Substitutions in a nanobody against a rhodanese-like protein

The target is a rhodanese-like domain-containing protein, or possibly one domain of it: MTDAVNHDAELDASGLNCPLPLLKAKMELNRLASGAVLKVIATDAGSQRDFRTFARLAGHVLLHEEADNGVYRYWLRKA

The starting binder is this nanobody, numbered sequentially along its chain: DVQLVESGGGLVQPGGSLRLSCAASGFTFSDYTMSWFRQAPGKEREFIGAIRAGKGSTYYAVSEKGRFTISRDNSKNTLYLQMNSLRPEDTAVYYCAARDGITVMKGARYYDYWGQGTLVTVSS

Predicted structure:
């Protein structure tokens, strides 16, 4: 159905282990305009701490996150 | 020189099907995420869906609801859009677009290369 937050880009990093989901998200955020929202899909539980820490330190806004049966979703707004 | 050339558009009756092709040249096709957009008269370009670089998982806009299938043939440098159960509201110019990397971008402004478009008219 409809995602909880609208997004401008989607990175599917499922099946990748840390630190790859975060590294790929960093690369894609650098290519986005300020204010754009990147949705990231991951399946590594360690990604939850990584994305929370990254957003805070980099100044991006973690608008929303979901966890459902080993699938984690993050919506990050580029600063 | 990069070129994307769409083909396969035309007039089709409601409920019908149509297959669009986008022939690509001038770049390493398999490294690019390929997308379809459409633009109806008086509207902005609307994202339909994408197929990612490499092995090519797909992403579809919610509005198409399973009527459209995107595929690619990397050996032929060709992107496809299979459209089924067509409705008058699907009438538009259909464009293919390309962007390097695996991230699906829903905004037209993020795509580097565009075709000229092919007209699809759904009318009885």

All structures and binding effects described here are computed, and would need experiments to confirm them.

The first round makes the substitution Y59R in the binder's CDR2 loop, where the tyrosine hydrogen-bonds to target H7 and lies against target E10. If Y59R is applied, binding is predicted to go down. The variant has no reliable modelled position on the target. A positive charge near E10 looks attractive, but it probably cannot replace the fit of the ring. The starting nanobody remains the best design so far.

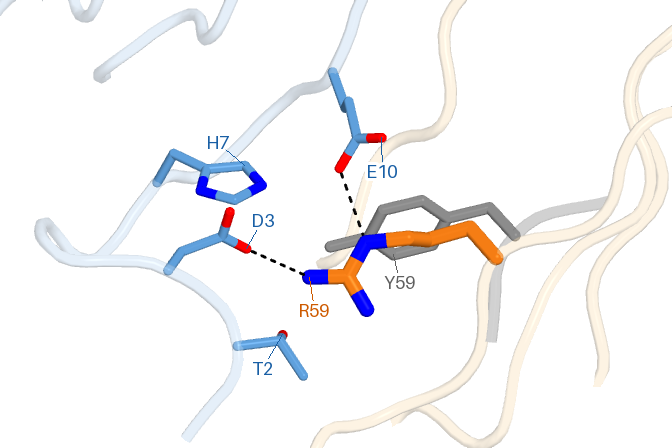
Binder Y59R beside target H7 and E10, with the old side chain in gray, the new one in orange and target residues in blue. Here and below, any dashes link polar atoms that lie close in one sampled model; the description keeps to bonds found in a majority of the models.

Round two combines Y59N with R99N and D100G in CDR3. Binder R99 forms a salt bridge with target E28 and rests against the like-charged target R31, which pairs with binder D100. Carrying these substitutions, the binder is expected to bind worse than the best design so far. Its placement is uncertain. Removing the ring and both charges is plausibly costly, though the effects cannot be separated.

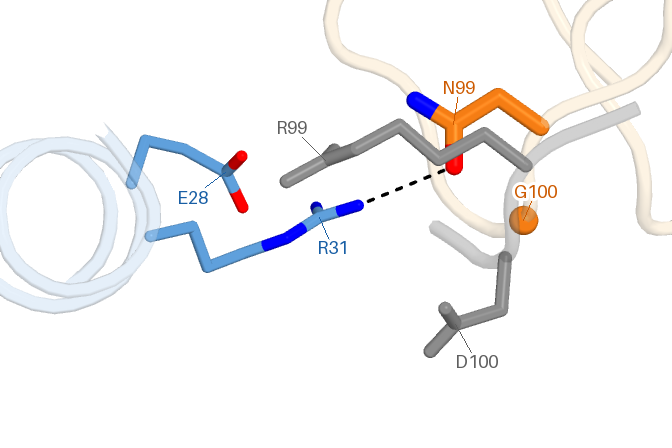
Binder R99N and D100G with target E28 and R31.

Round three pairs R52K with V104L. Both binder residues meet target E10, R52 through a salt bridge and V104 through a hydrogen bond between backbones. For this variant, predicted affinity declines, and no dependable complex emerges. Lysine's shorter reach or leucine's different shape may matter, conservative as both substitutions are.

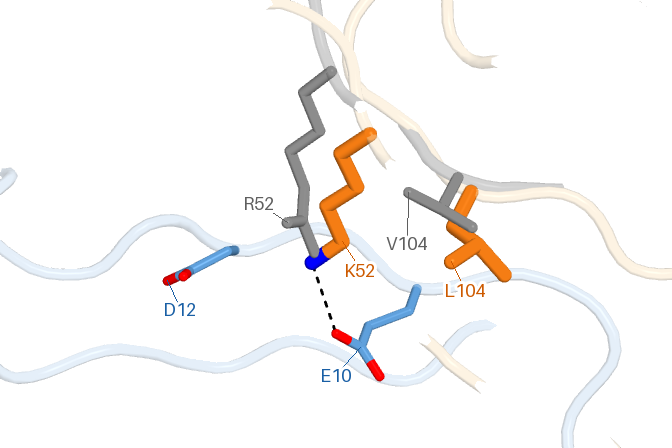
Binder R52K and V104L near target E10 and D12.

Round four tries K106Y. Binder K106 lies along target H7 and D8, hydrogen-bonds to the backbone of H7 and pairs its own backbone with that of D8. In modelled binding, K106Y makes the binder inferior to the best design so far. The new contacts are unresolved, but a rigid ring may follow this target loop less well than a flexible lysine.

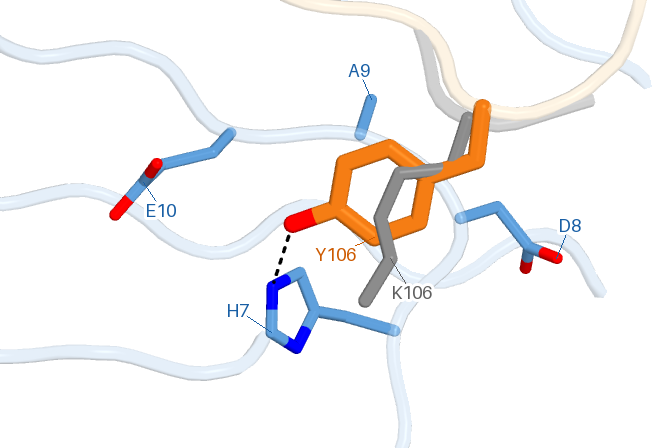
Binder K106Y alongside target residues H7 to E10.

Round five tests T103N. Binder T103 nestles against target L11 and E28 and hydrogen-bonds to the latter. The computed consequence for complex formation is a large loss, with no clear binding arrangement. Threonine offers a hydroxyl and a methyl group on one short branch. Asparagine can also hydrogen-bond, but presumably cannot reproduce that compact fit.

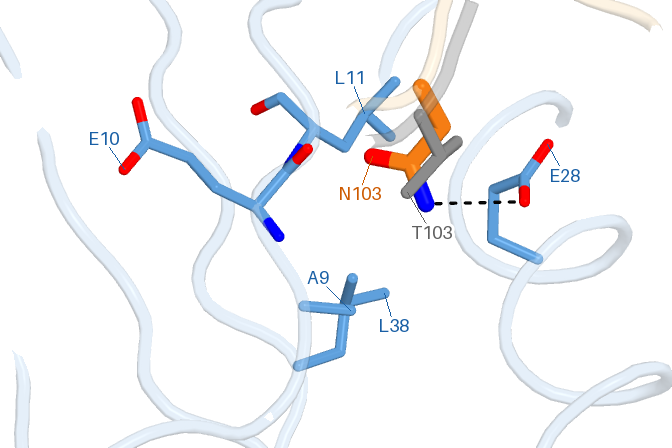
Binder T103N among target A9, E10, L11, E28 and L38.

Round six introduces V104Y, G107H and R109N. Binder V104 makes its backbone bond to target E10, G107 grazes target D8, and R109 has no lasting contact. With these substitutions, the binder's predicted hold on the target loosens. Without a trustworthy structure, the loss cannot be traced to any one of them.

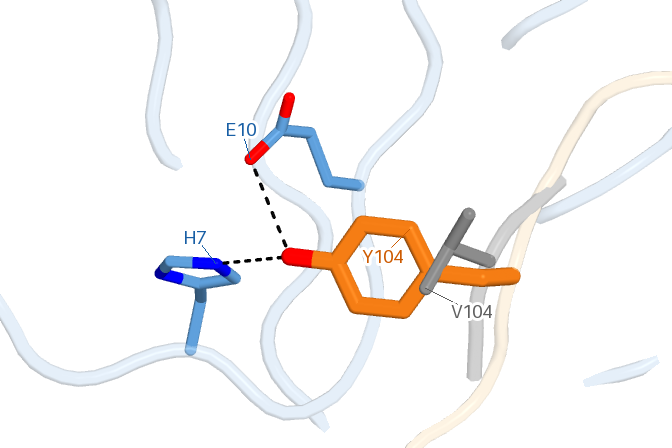
Binder V104Y near target H7 and E10.

Round seven applies R99E and M105R, reversing the charge that faces target E28 and replacing a methionine that sits on target A9 and L32. If both are applied, binding is expected to fall. The geometry is uncertain, but either could hurt: glutamate might repel E28, and arginine would bring a charge to a nonpolar patch.

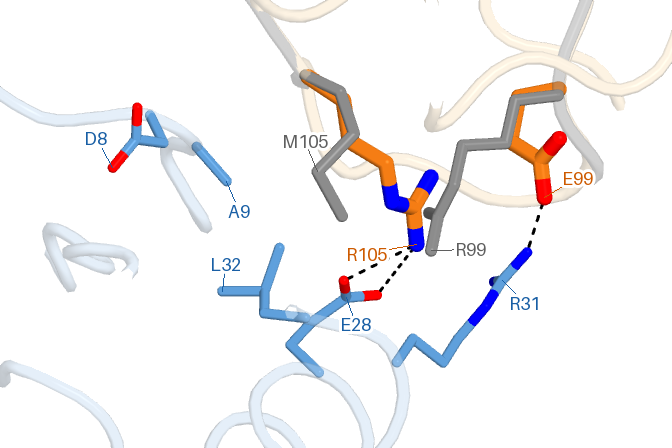
Binder R99E and M105R with target A9, E28, R31 and L32.

Round eight makes S57I, at a binder position with no steady target contact, and V104I, at the backbone link to target E10. Carrying the two isoleucines, the binder is predicted to bind worse than the best design so far. It cannot be placed reliably, and the original contacts do not explain the loss.

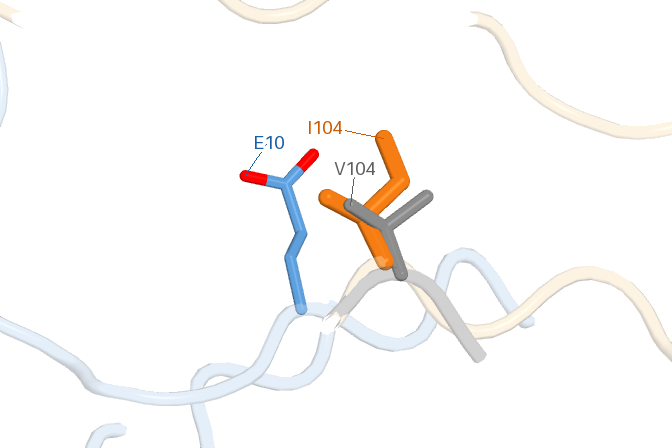
Binder V104I next to target E10.

Round nine combines Y59I, D100A and I102Y. Binder Y59 touches target H7 and E10, D100 pairs with target R31, and I102 leans on target L11. For this variant, computed affinity declines sharply, and no convincing complex forms. The substitutions remove a hydrogen-bonding ring and a charge while adding bulk near L11, and these costs may accumulate.

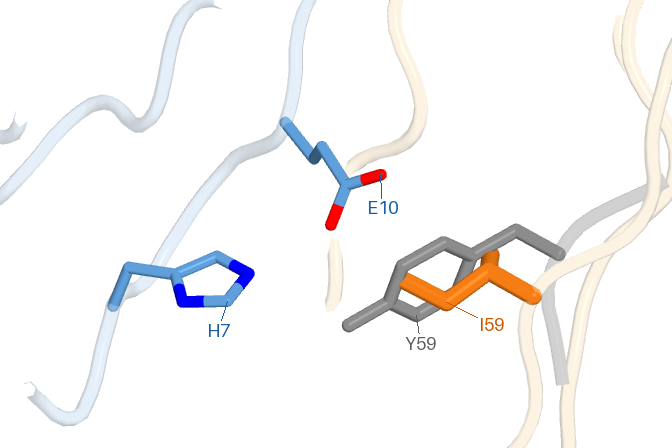
Binder Y59I beside target H7 and E10.

Round ten makes R99Q and T103R, changing the binder residues that give target E28 a salt bridge and a hydrogen bond. In predicted binding, the pair leaves the binder far inferior to the best design so far. No new contacts can be assigned. Arginine could in principle pair with E28, but the result fits the suggestion from T103N that position 103 has little room for longer side chains.

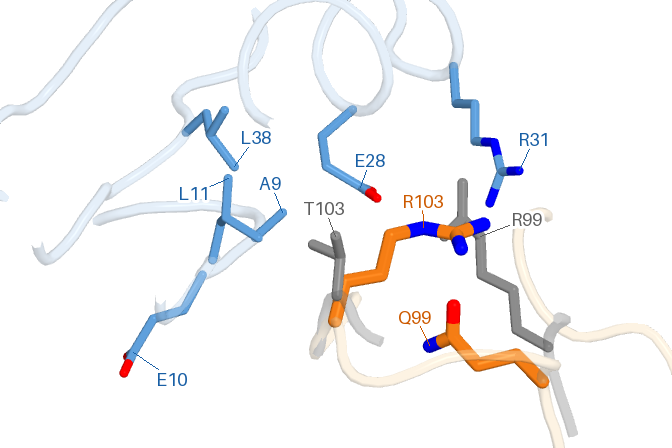
Binder R99Q and T103R with target L11, E28 and R31.

Round eleven introduces I102W, V104R and K106Y, at binder positions that meet target L11, E10 and the H7–D8 loop, respectively. The modelled consequence for complex formation is a large loss, with no settled position on the target. K106Y alone costs less, so the larger residues at 102 or 104 probably add to the damage.

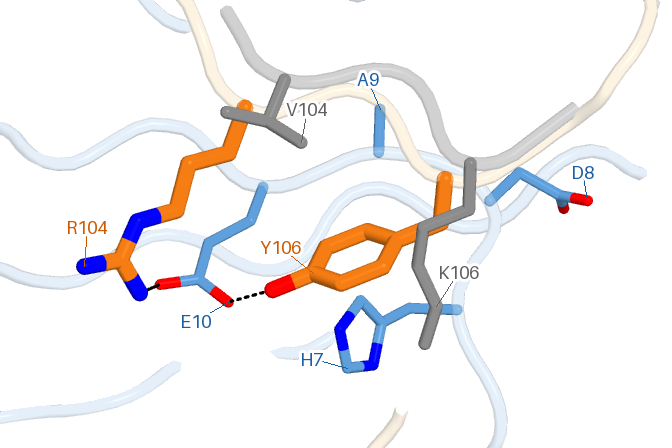
Binder V104R and K106Y along target residues H7 to E10.

Round twelve tries I102D, replacing the binder's nonpolar contact on target L11 with an acid. With I102D, the predicted hold on the target is about unchanged. The aspartate forms a salt bridge with target K24, and binder R52 now touches target D12. These gains seem to offset the lost packing, but the substitution is not carried forward.

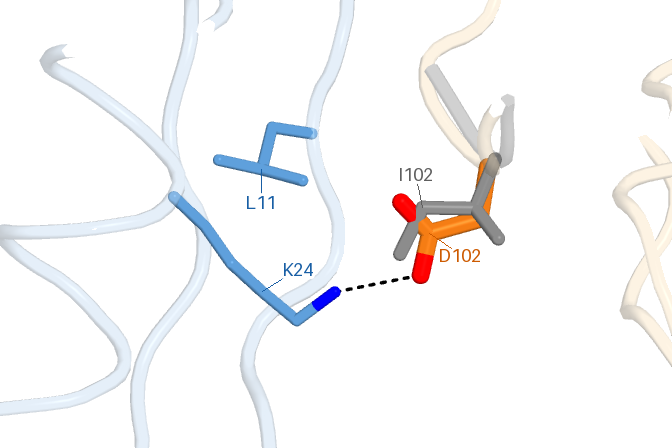
Binder I102D with target L11 and K24.

Round thirteen combines Y59V, D100E and G107Q, altering the ring on target H7 and E10, the partner of target R31 and the glycine near target D8. If these are applied, binding is predicted to go down. The contacts are undetermined. Every variant lacking Y59 has fared worse, which makes the missing ring a plausible cause, though it is not isolated here.

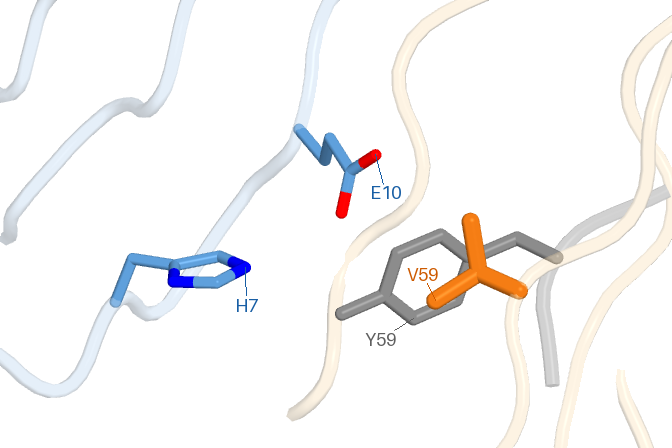
Binder Y59V beside target H7 and E10.

Round fourteen makes M105Y and K106Y, where the binder's methionine covers target A9 and L32 and its lysine follows target H7 and D8. Carrying both tyrosines, the binder is expected to bind worse than the best design so far, and its orientation is unclear. K106Y by itself gives a similar result, so little can be inferred about M105Y.

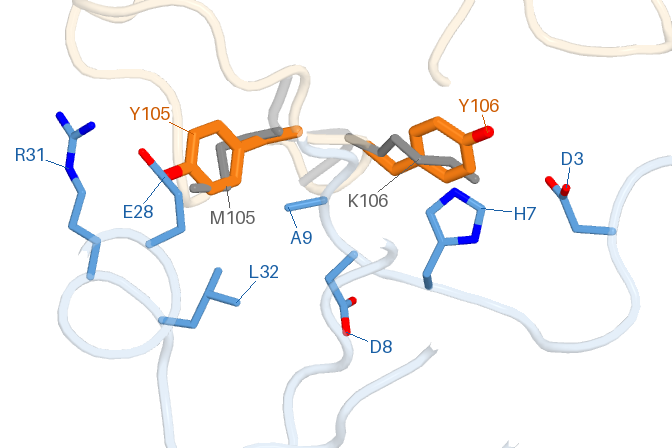
Binder M105Y and K106Y with target H7, D8, A9 and L32.

Round fifteen tests G107R. The binder's glycine, having no side chain, only brushes target D8. For the G107R variant, predicted affinity improves greatly. The arginine lies against D8 and forms a salt bridge with it, apparently adding an interaction without sacrificing another side chain. The histidine and glutamine tried here earlier lack a full positive charge, though both came with other substitutions. G107R is carried forward in the new best design so far.

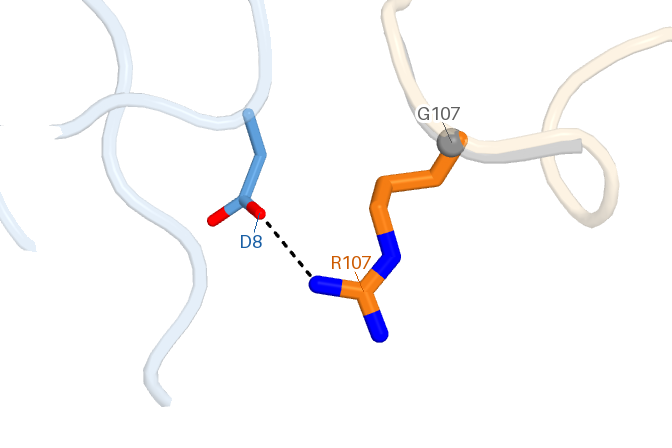
Binder G107R next to target D8.

Round sixteen adds R99W, replacing the arginine that pairs with target E28 and rests against target R31. In computed binding, R99W makes the binder far inferior to the best design so far. Tryptophan still touches R31, but the salt bridge to E28 disappears, as does the one from binder D100 to R31. Binder M105 loses target A9, while I102 gains contact with target K24 and T103 with target A9 and E10. The lost charge pairs likely outweigh the new packing, and the variant is set aside.

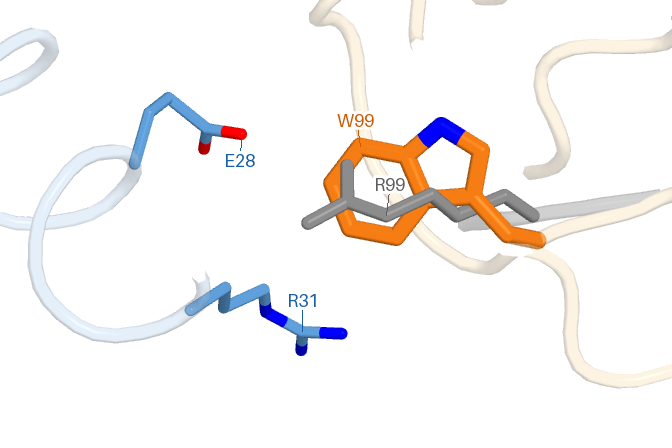
Binder R99W with target E28 and R31.

Round seventeen combines S57T, R99W and M105I. Binder S57 has no stable contact, R99 pairs with target E28, and M105 sits on target A9 and L32. The predicted consequence for complex formation is a gain. W99 again rests on target R31, with both salt bridges absent. T57 lightly touches target D12, and I105 skims target D8, A9 and L32. Elsewhere, binder K55 gains a salt bridge with target D12, D100 a backbone hydrogen bond to R31, and T103 contact with target E10. Since R99W alone is harmful, S57T, M105I or both presumably compensate, perhaps by reseating the loops. All three substitutions are carried forward.

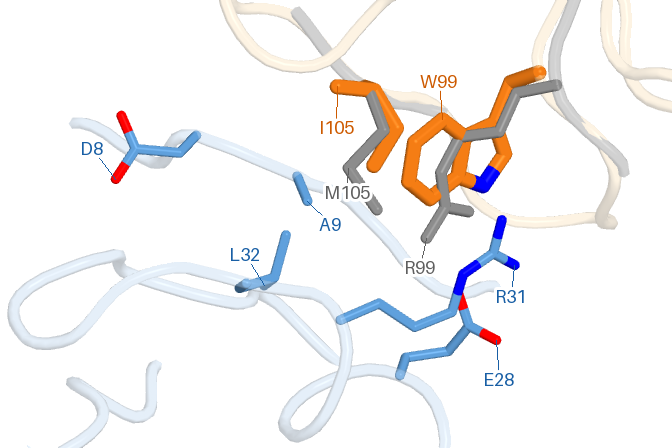
Binder R99W and M105I with target D8, A9, E28, R31 and L32.

Round eighteen makes T103N in this background, where the threonine touches target E10, L11 and E28 and hydrogen-bonds to E28. With T103N, the modelled hold on the target loosens greatly, and no reliable complex is found. The same result in two backgrounds suggests that the site depends on threonine's particular shape.

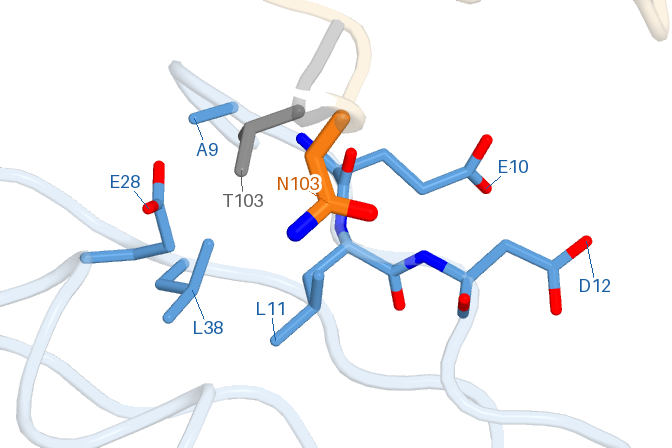
Binder T103N, laid onto the earlier design's pose, among target E10, L11 and E28.

Round nineteen makes S30N, at a CDR1 position without steady target contact, and W99R, replacing the tryptophan that rests on target R31. If both are applied, binding is predicted to go up. Binder R99 regains its salt bridge with target E28, and D100 its bridge with R31. Binder I105 settles onto target A9, while Y110 loses its packing against target A33. N30 still makes no steady contact, so the restored charge pairs are the likelier cause, despite the closeness of R99 to the positive R31. Both substitutions are kept.

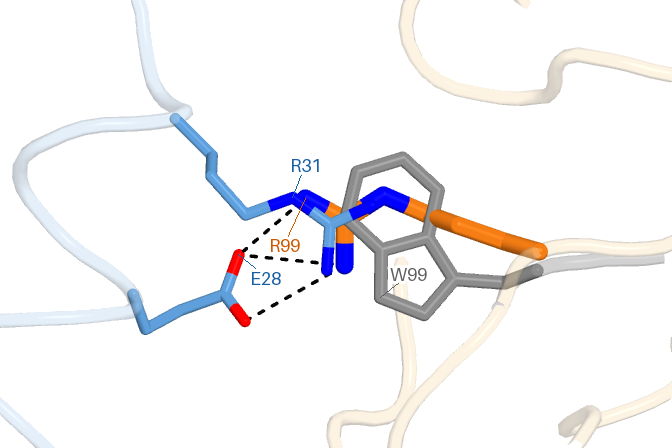
Binder W99R with target E28 and R31.

The best design overall carries S30N, S57T, M105I and G107R, and is predicted to bind far better than the starting nanobody: DVQLVESGGGLVQPGGSLRLSCAASGFTFNDYTMSWFRQAPGKEREFIGAIRAGKGTTYYAVSEKGRFTISRDNSKNTLYLQMNSLRPEDTAVYYCAARDGITVIKRARYYDYWGQGTLVTVSS

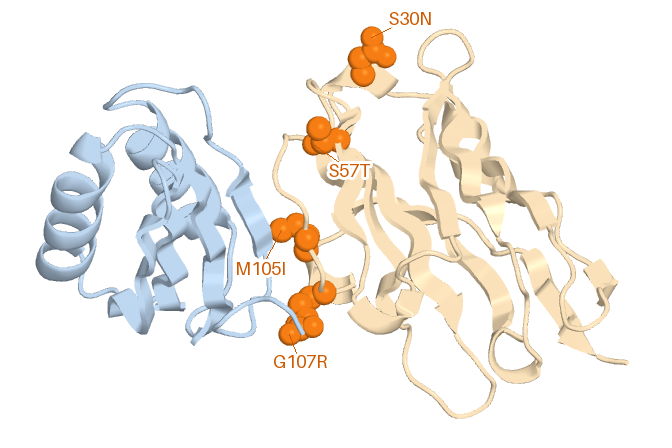
The whole final complex, with the target in pale blue, the binder in pale orange and side chains that differ from the start as orange spheres.

The predictions favor a binder whose CDR3 pairs its backbone with target D8 and E10, through K106 and V104, and surrounds that pairing with complementary charges. Arginine at binder position 107, facing target D8, gives the clearest single gain. Binder R99 and D100 answer E28 and R31 on the target helix, and binder R52 answers target E10. Shape appears to matter most at binder position 103, where compact threonine touches target L11 and hydrogen-bonds to E28. Tyrosine at 59 and lysine at 106 are favored beside target H7. A nonpolar residue at 105 suits target A9, while binder Y110 covers target L32. Position 102 accepts either isoleucine against target L11 or aspartate paired with target K24.

The predictions disfavor replacing binder T103 or Y59, putting tyrosine at 106, and giving up the charge pairs at 99 and 100 without compensation. Larger residues at 104 also warrant caution, although they appear only alongside other substitutions.